The target is diaminopimelate epimerase from Pseudomonadota, possibly a single domain of it: MKLKFSKMHGLGNDFMVIDGVRQTVSLTPEQIRLLGNRQLGIGFDQLLLVEPAREAGHDFRYRIFNNDGGEVEQCGNGARCFAKFVRDQGLTGKSRIEVETRAA

The starting binder is a nanobody, numbered sequentially along its chain: QVQLVESGGGLVQAGDSLRLSCAASGLTSSDSIMGWFRQAPGREREFVASILDVLDFSYGTDSVKGRFAISRDNAKNTMYLQMNSLKPEDTAVYYCAAVQLTRGGQLEEYWGQGTQVTVSS

Structure prediction before any mutation:
């Protein structure tokens, strides 16, 4: 079964966006570094993984990883790409999406 | 040490198929991504396709989508490129490549010697 993803751009950065709601996805930091390689991988500044929210009252959560495999806190371009991805993929019909983020 | 050896190239006619093989040693599938590049005379080397089998990930450049299929047989430690509906513009030296994460945490690139594919019109 092939990993499905979208490549997106925002404000001078590029993103690999993965639907973790309809796919079962588990990535190690090492695998993220390989995917982020611009020679043989997709190549990206950041990887966005969209997941179901863990807490009631939220629609989705997203996790952000740099191309070095490290998970990071929320960023502005990531939130914009996430919102666009969720709407484009039909994961919600809401005009305002409640988002769960990684606790710092 | 990592070694990559390509085979399966040759002279074919437009519309024909070929399967390229890349025998690898010193790679593990969980820590490596493999792929194909090609270089036509007088042109820069260009990406063709790549595979990271453990994630069920594969990716190919637009010009070969629907015609080329990449696969990896981990039991044989061999990567393949099935090339269908070949065109004269596919004529190039095809290189196997790999990127592996080393024990020191660095990504290292490895390249094969290349195999010639020639597609006559």
């Amino acid at each position: 079964m092939k990993l499905k993803f979208s490549k997106m751009h925002g404000l001078g950065n590029d993103f690999m966006v993965i639907d973790g709601v309809r796919q079962t996805v588990s990535l190690t930091p090492e695998q993220i570094r390989l995917l982020g390689n611009r020679q043989l991988g997709i190549g990206f500044d950041q990887l966005l993984l969209v997941e179901p929210a863990r807490e009631a009252g939220h629609d989705f959560r997203y996790r952000i990883f740099n191309n070095d495999g490290g998970e990071v806190e929320q960023c502005g371009n990531g939130a914009r790409c996430f919102a666009k991805f969720v709407r484009d993929q039909g994961l919600t019909g809401k005009s305002r999406i409640e988002v769960e983020t990684r606790a710092a | 040490q990592v070694q990559l050896v390509e085979s399966g190239g040759g002279l074919v006619q437009a519309g024909d198929s070929l399967r390229l093989s890349c025998a690898a040693s010193g790679l593990t599938s969980s820590d490596s991504i493999m792929g194909w590049f090609r270089q036509a005379p007088g042109r820069e080397r260009e990406f063709v396709a790549s595979i990271l089998d453990v994630l069920d990930f594969s990716y190919g450049t637009d010009s070969v989508k629907g015609r080329f299929a990449i696969s990896r047989d981990n039991a044989k430690n061999t990567m393949y490129l099935q090339m269908n509906s070949l065109k004269p513009e596919d004529t190039a030296v095809y290189y196997c490549a790999a990127v592996q994460l080393t024990r020191g945490g660095q990504l290292e690139e490895y390249w094969g010697q290349g195999t010639q594919v020639t597609v006559s019109s």

All structures and binding outcomes here are computed by a model rather than measured.

The first variant makes two mutations in the binder's CDR2, L55→M and F57→Y, and predicted binding is reduced. In the starting design, L55 lies against target L27, Q31 and L35, while F57 sits among target F5, L35 and I42. The variant cannot be placed reliably on the target. A more flexible chain or an added hydroxyl may suit this largely hydrophobic patch less well, but the two effects cannot be separated.

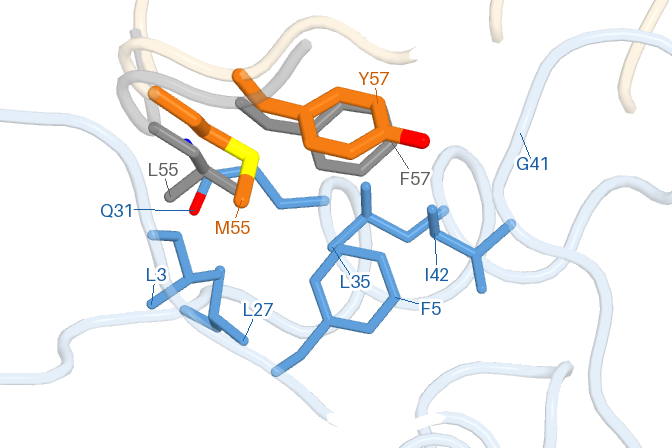
Binder L55→M and F57→Y near target F5, L27, L35 and I42, with old side chains in gray, new ones in orange and target residues in blue. Here and below, any dashes link polar atoms that lie close in one sampled model; the description keeps to bonds found in a majority of the models.

S58→Y in CDR2 with A97→Y in CDR3 is strongly disfavored by the calculation. Binder S58 only grazes target K2, whereas the methyl group of A97 rests on target L40. No dependable pose emerges, though a plausible reading is that tyrosine needs more room than the space beside L40 offers.

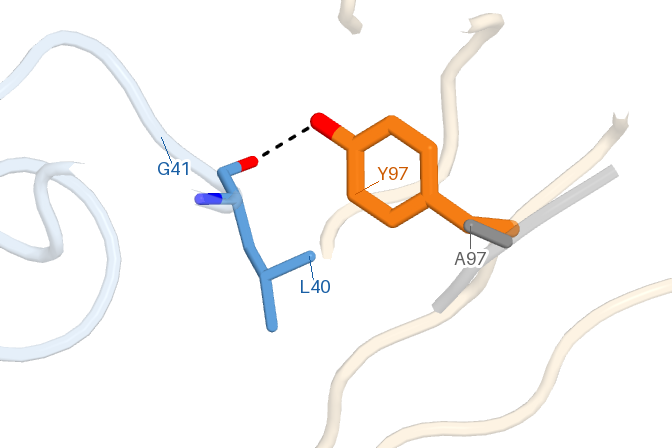
Binder A97→Y with target L40 and G41.

With L101→I and G105→L, both in CDR3, predicted binding is essentially unchanged. Binder I101 keeps the leucine's contact with target E30 and also reaches R33 and L34. Binder L105 retains the backbone hydrogen bond to target R33 and adds packing against E30. The extra contacts bring no evident benefit, and the starting design remains the running best.

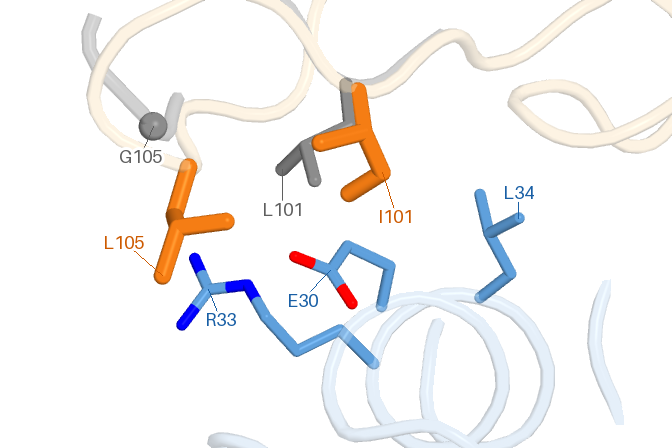
Binder L101→I and G105→L beside target E30, R33 and L34.

The CDR1 pair S32→G and G35→Y is expected to reduce affinity sharply. Binder S32 and G35 make only glancing contact with target L34 and L40, respectively, and the variant has no trustworthy pose. Light contact need not mean spare room: a ring replacing glycine may crowd L40, while a new glycine at 32 may loosen the loop.

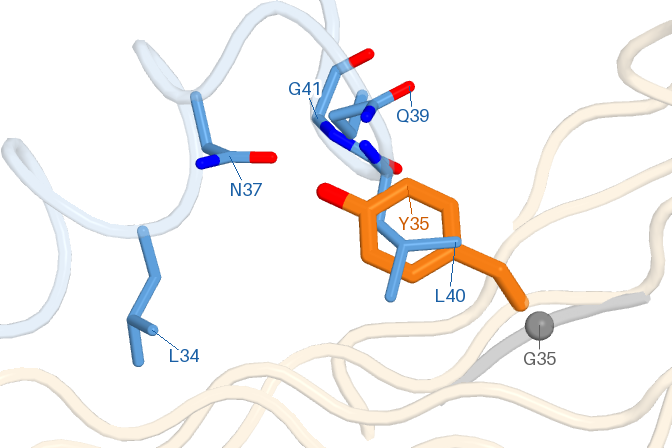
Binder G35→Y, overlaid on the earlier design's pose, with target L34, N37, Q39, L40 and G41.

A variant carrying L52→V and F57→I in CDR2 is inferior by the score. Binder L52 covers target L34 and L35, and F57 spans target F5, L35 and I42. Both replacements stay hydrophobic but are smaller and branch close to the backbone. The model cannot settle on a pose, so a loss of reach is only an inference.

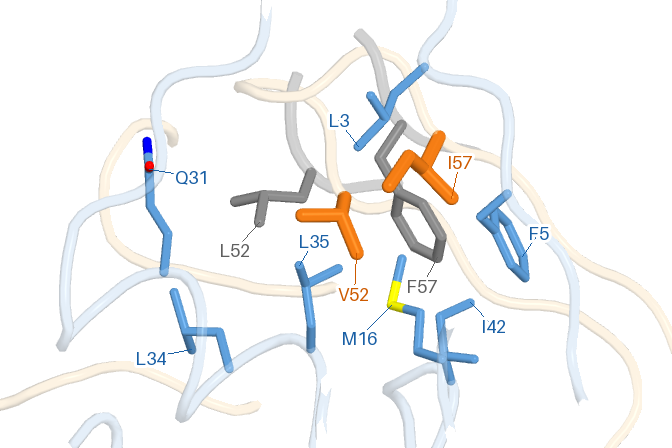
Binder L52→V and F57→I facing target F5, L34, L35 and I42.

Combining D56→S with F57→Y in CDR2 leaves predicted binding about the same. Binder D56 lies against target M1 and K2, hydrogen-bonds to their backbone and pairs its own backbone with target L3. Serine keeps only the packing on M1. Binder Y57 holds target F5 and I42 but loses L35.

Elsewhere, binder Y59 gains a hydrogen bond to the backbone of target G41 and binder L101 reaches target L34, while binder L52 and L55 let go of target L34 and Q31, respectively. Gains and losses may roughly cancel, and neither mutation is kept.

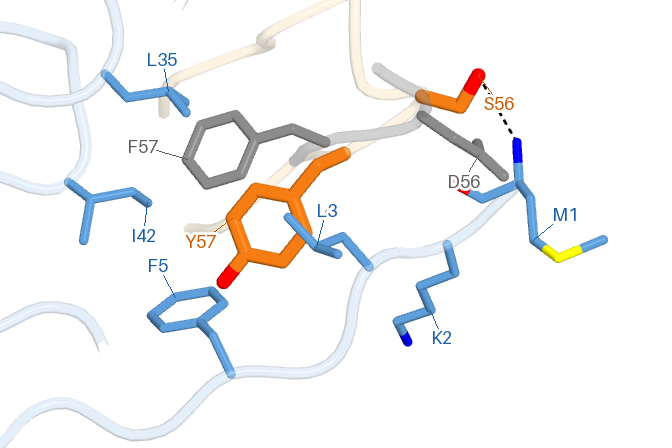
Binder D56→S and F57→Y with target M1, K2, L3, F5, L35 and I42.

D56→V in CDR2 together with L101→F in CDR3 is predicted to diminish binding greatly. Valine cannot make the aspartate's side-chain hydrogen bonds to the target's N-terminus, and phenylalanine adds bulk where binder L101 meets target E30. Without a reliable pose, the contacts do not show which matters more.

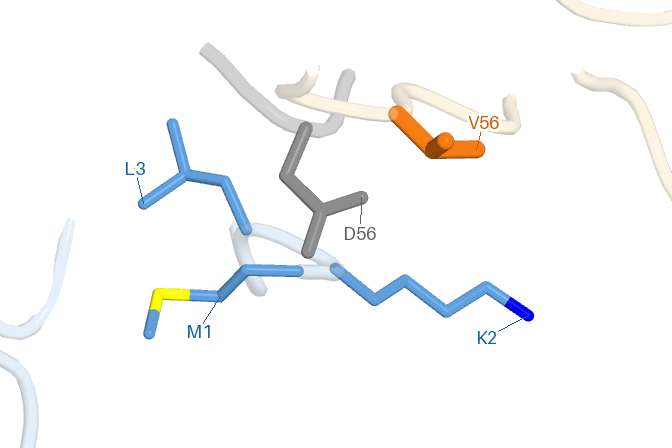
Binder D56→V next to target M1, K2 and L3.

The calculation strongly disfavors I33→T in CDR1 paired with S50→Y in CDR2. Binder I33 presses on target L34 and L40, and S50 both touches L40 and hydrogen-bonds to its backbone. The variant's placement is uncertain, but threonine offers less hydrophobic surface, and tyrosine probably carries its hydroxyl too far out to replace the serine's bond.

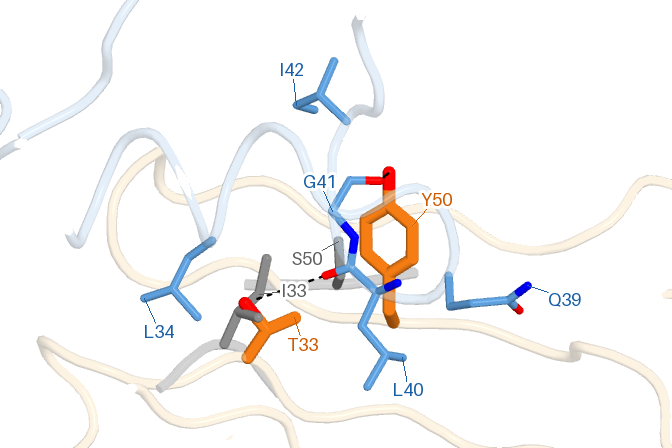
Binder I33→T and S50→Y around target L34, Q39, L40, G41 and I42.

When G35→Y in CDR1 is joined by D56→Y in CDR2, predicted binding is greatly reduced. Large rings replace a glycine at the edge of target L40 and an aspartate bonded to the target's N-terminus, and no convincing complex results. Both variants containing Y35 fare badly, which suggests limited space there, although neither isolates that mutation.

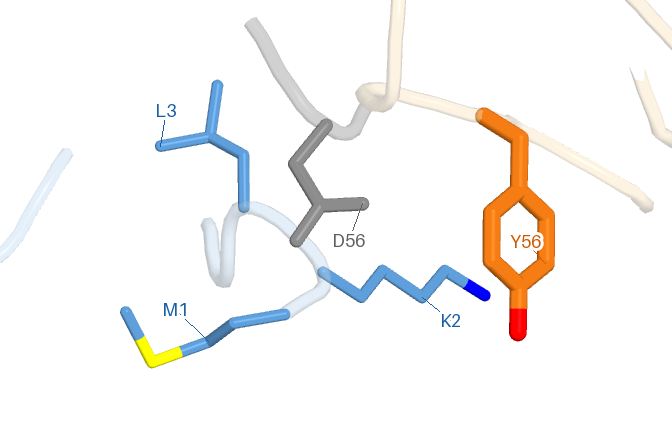
Binder D56→Y, superimposed on the earlier design's pose, with target M1, K2 and L3.

M34→V in CDR1 with A97→L in CDR3 is inferior to the running best by the score. Both original residues border target L40, M34 only lightly and A97 more closely. The new contacts cannot be read with confidence. As with tyrosine, a larger side chain at 97 may crowd L40, though the valine could also contribute.

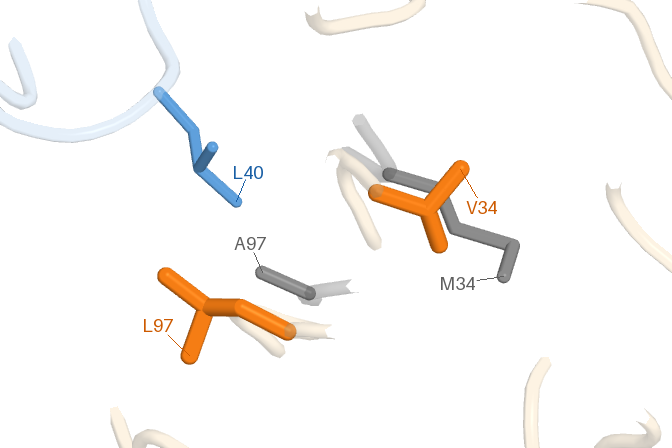
Binder M34→V and A97→L beside target L40.

For L52→A in CDR2 and A98→P in CDR3, the expected result is a large reduction in affinity. Alanine removes most of the side chain that covers target L34 and L35. Binder A98 hardly meets target L40, but proline there removes a backbone NH and could distort the base of CDR3. With no reliable pose, either explanation remains possible.

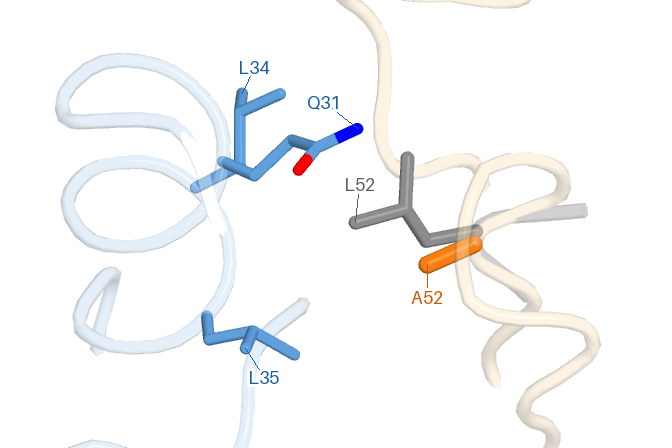
Binder L52→A, placed on the earlier design's pose, with target Q31, L34 and L35.

With D56→G in CDR2 and V99→L in CDR3, predicted binding is improved, and this variant becomes the running best. Binder G56 gives up the contacts with target M1 and K2 but keeps the backbone-to-backbone hydrogen bond with L3. Binder L99 retains the valine's contacts with target N37 and L40 and extends to L34. The aspartate side chain thus appears dispensable here. The gain could come from leucine's longer reach, glycine's backbone freedom or both.

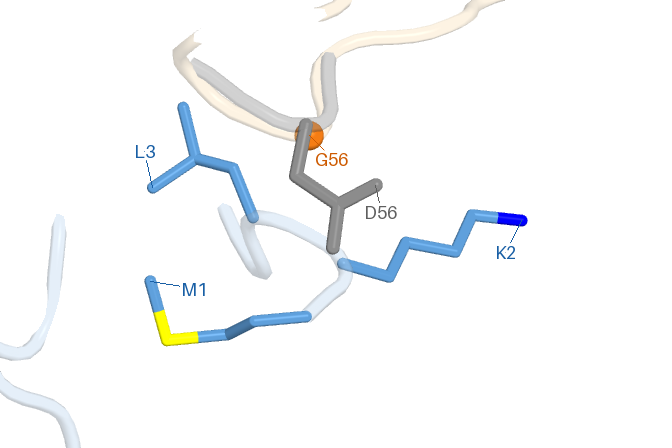
Binder D56→G alongside target M1, K2 and L3.

Adding S32→M in CDR1 and A97→F in CDR3 gives a variant that is far inferior by the score. Binder M32, like the serine, only brushes target L34, and F97 still meets target L40. However, binder I33 loses its contact with L40, S50 loses its hydrogen bond to the L40 backbone, and framework F37 parts from target Q39.

New contacts from binder F57, L107 and E109 to target L3, L34 and L40, respectively, do not compensate. The ring seems to disturb the seating of L40, in keeping with the other enlargements at 97.

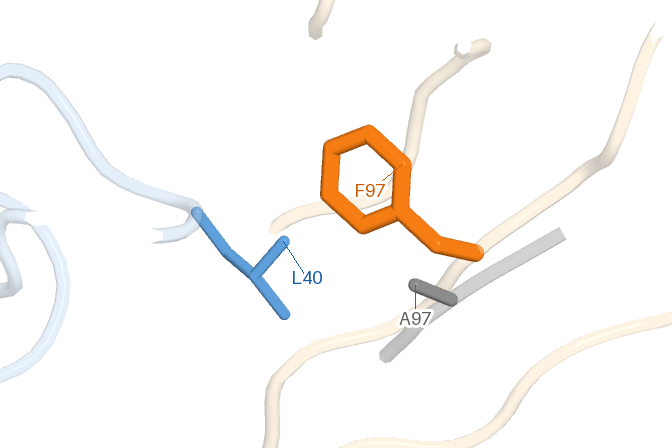
Binder A97→F with target L40.

The CDR3 mutations L101→I and E109→M are favored by the calculation, and both enter the running best. Binder I101 adds target R33 to the existing contact with E30. At binder position 109, a hydrogen bond to target Q39 gives way to packing against Q39 and L40. Since L101→I brings no net gain when paired with G105→L, methionine's nonpolar cover of L40 is an appealing explanation, but it is not tested alone.

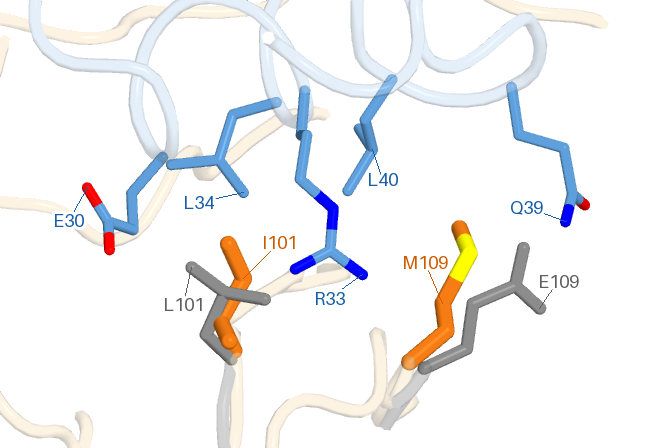
Binder L101→I and E109→M with target E30, R33, L34, Q39 and L40.

F57→W in CDR2 with Q100→L in CDR3 is predicted to diminish binding. In the running best, binder F57 nestles among target F5, M16, L35 and I42. Tryptophan keeps only F5 of these, instead touching target K2 and hydrogen-bonding to the L3 backbone. Binder L55 trades target L27 and Q31 for L3, and binder S50 stops packing against target L40. Position 100 stays marginal to the interface, so a poor fit of the larger ring is the likelier cause.

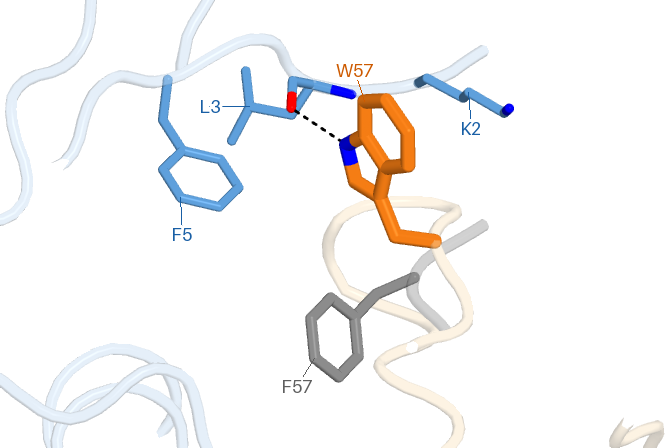
Binder F57→W, with the old binder overlaid on the new pose, near target K2, L3 and F5.

Predicted binding is sharply reduced by Y59→V in CDR2 combined with L99→F in CDR3. Binder Y59 leans on target I42, and L99 at this stage lies against target L34 and N37. The model finds no secure arrangement for the variant. Valine may fall short of I42, and a rigid ring may not fit where valine and leucine do.

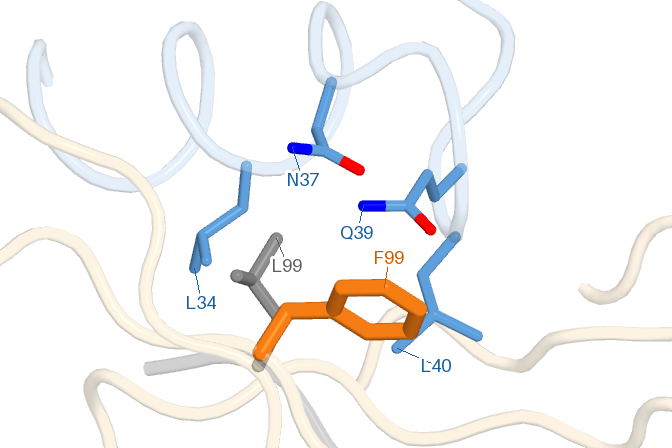
Binder L99→F, mapped onto the earlier design's pose, with target L34, N37, Q39 and L40.

The CDR2 pair L52→D and G56→Q is expected to reduce affinity substantially. Binder D52 scarcely reaches target L35, which the leucine packs against, and Q56 loses the backbone bond to target L3 while only skimming K2. Binder S50 also loses both its hydrogen bond and its packing with target L40. A carboxylate is probably costly beside this nonpolar helix face, though the lost backbone pairing may matter too.

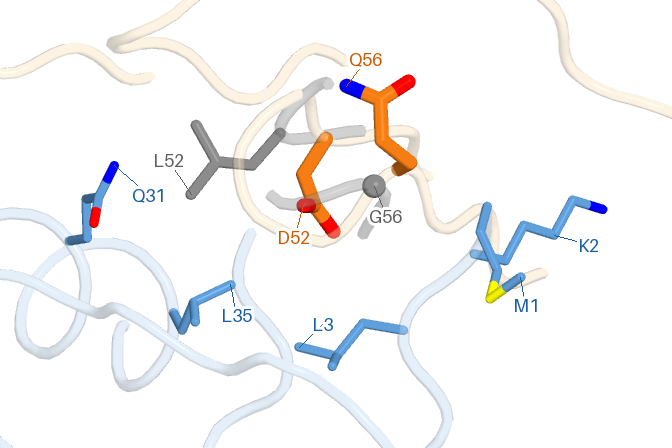
Binder L52→D and G56→Q with target M1, K2, L3, Q31 and L35.

Two prolines in CDR2, S50→P and G56→P, are heavily disfavored by the calculation. The original residues hydrogen-bond to the target backbone at L40 and L3, respectively. Proline has neither a hydroxyl nor a backbone NH, and it restricts the chain's shape. Both bonds are plausibly disrupted, although the pose is too uncertain to confirm it.

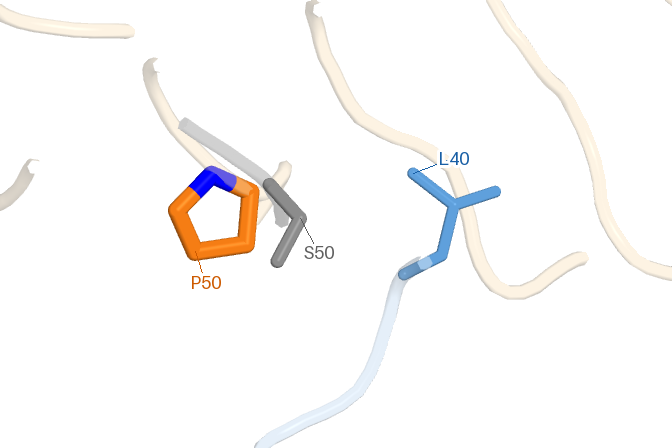
Binder S50→P, overlaid on the earlier design's pose, beside target L40.

I33→M in CDR1 with L107→E in CDR3 is predicted to boost binding, and both mutations are kept. Binder M33 preserves the contacts with target L34 and L40 and extends to L35 and G41, while binder L52 regains target L34. Where binder L107 makes only faint contact, glutamate forms a salt bridge with target R33 and a hydrogen bond with N37. Fuller hydrophobic packing and a matched charge are both credible sources of the gain.

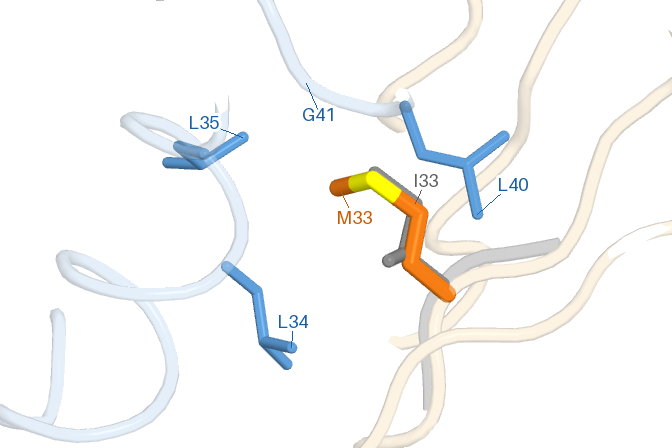
Binder I33→M among target L34, L35, L40 and G41.

This variant is the best overall, carrying I33→M, D56→G, V99→L, L101→I, L107→E and E109→M. It is far superior to the start by the score, and its interface is predicted with moderate confidence.

Its sequence is: QVQLVESGGGLVQAGDSLRLSCAASGLTSSDSMMGWFRQAPGREREFVASILDVLGFSYGTDSVKGRFAISRDNAKNTMYLQMNSLKPEDTAVYYCAALQITRGGQEEMYWGQGTQVTVSS

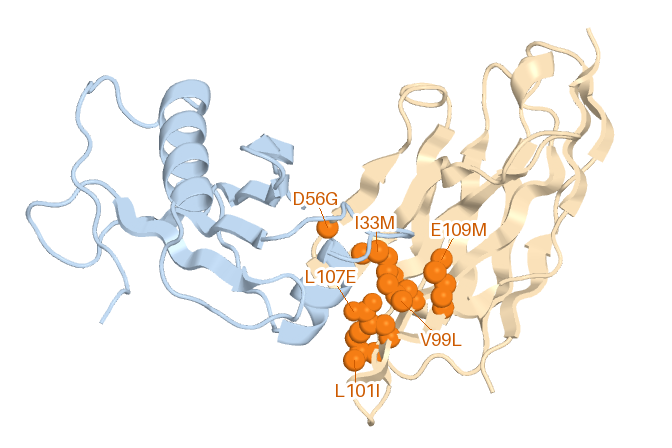
The whole final complex, with the target in pale blue, the binder in pale orange and side chains that differ from the start as orange spheres.

The predictions favor a binder that encloses target L40 without crowding it. That means framework aromatics at binder 37 and 47, flexible nonpolar chains at 33 and 109, and small residues at 35, 50 and 97, with S50 bonding to the L40 backbone. In CDR2 they favor leucines at 52 and 55 against the target helix around L35, phenylalanine at 57 among target F5, M16, L35 and I42, and tyrosine at 59 on I42. Glycine at binder 56 preserves the backbone pairing with target L3. In CDR3 they favor aliphatic residues at 99 and 101 near target L34, and glutamate at 107 facing target R33 and N37.

The changes to avoid are bulky residues at binder 35, 50 and 97, a shortened or charged residue at 52, tryptophan at 57, phenylalanine at 99, and proline at 50, 56 or 98. Because every variant carries two mutations, each of these single-position preferences is an inference from paired predictions.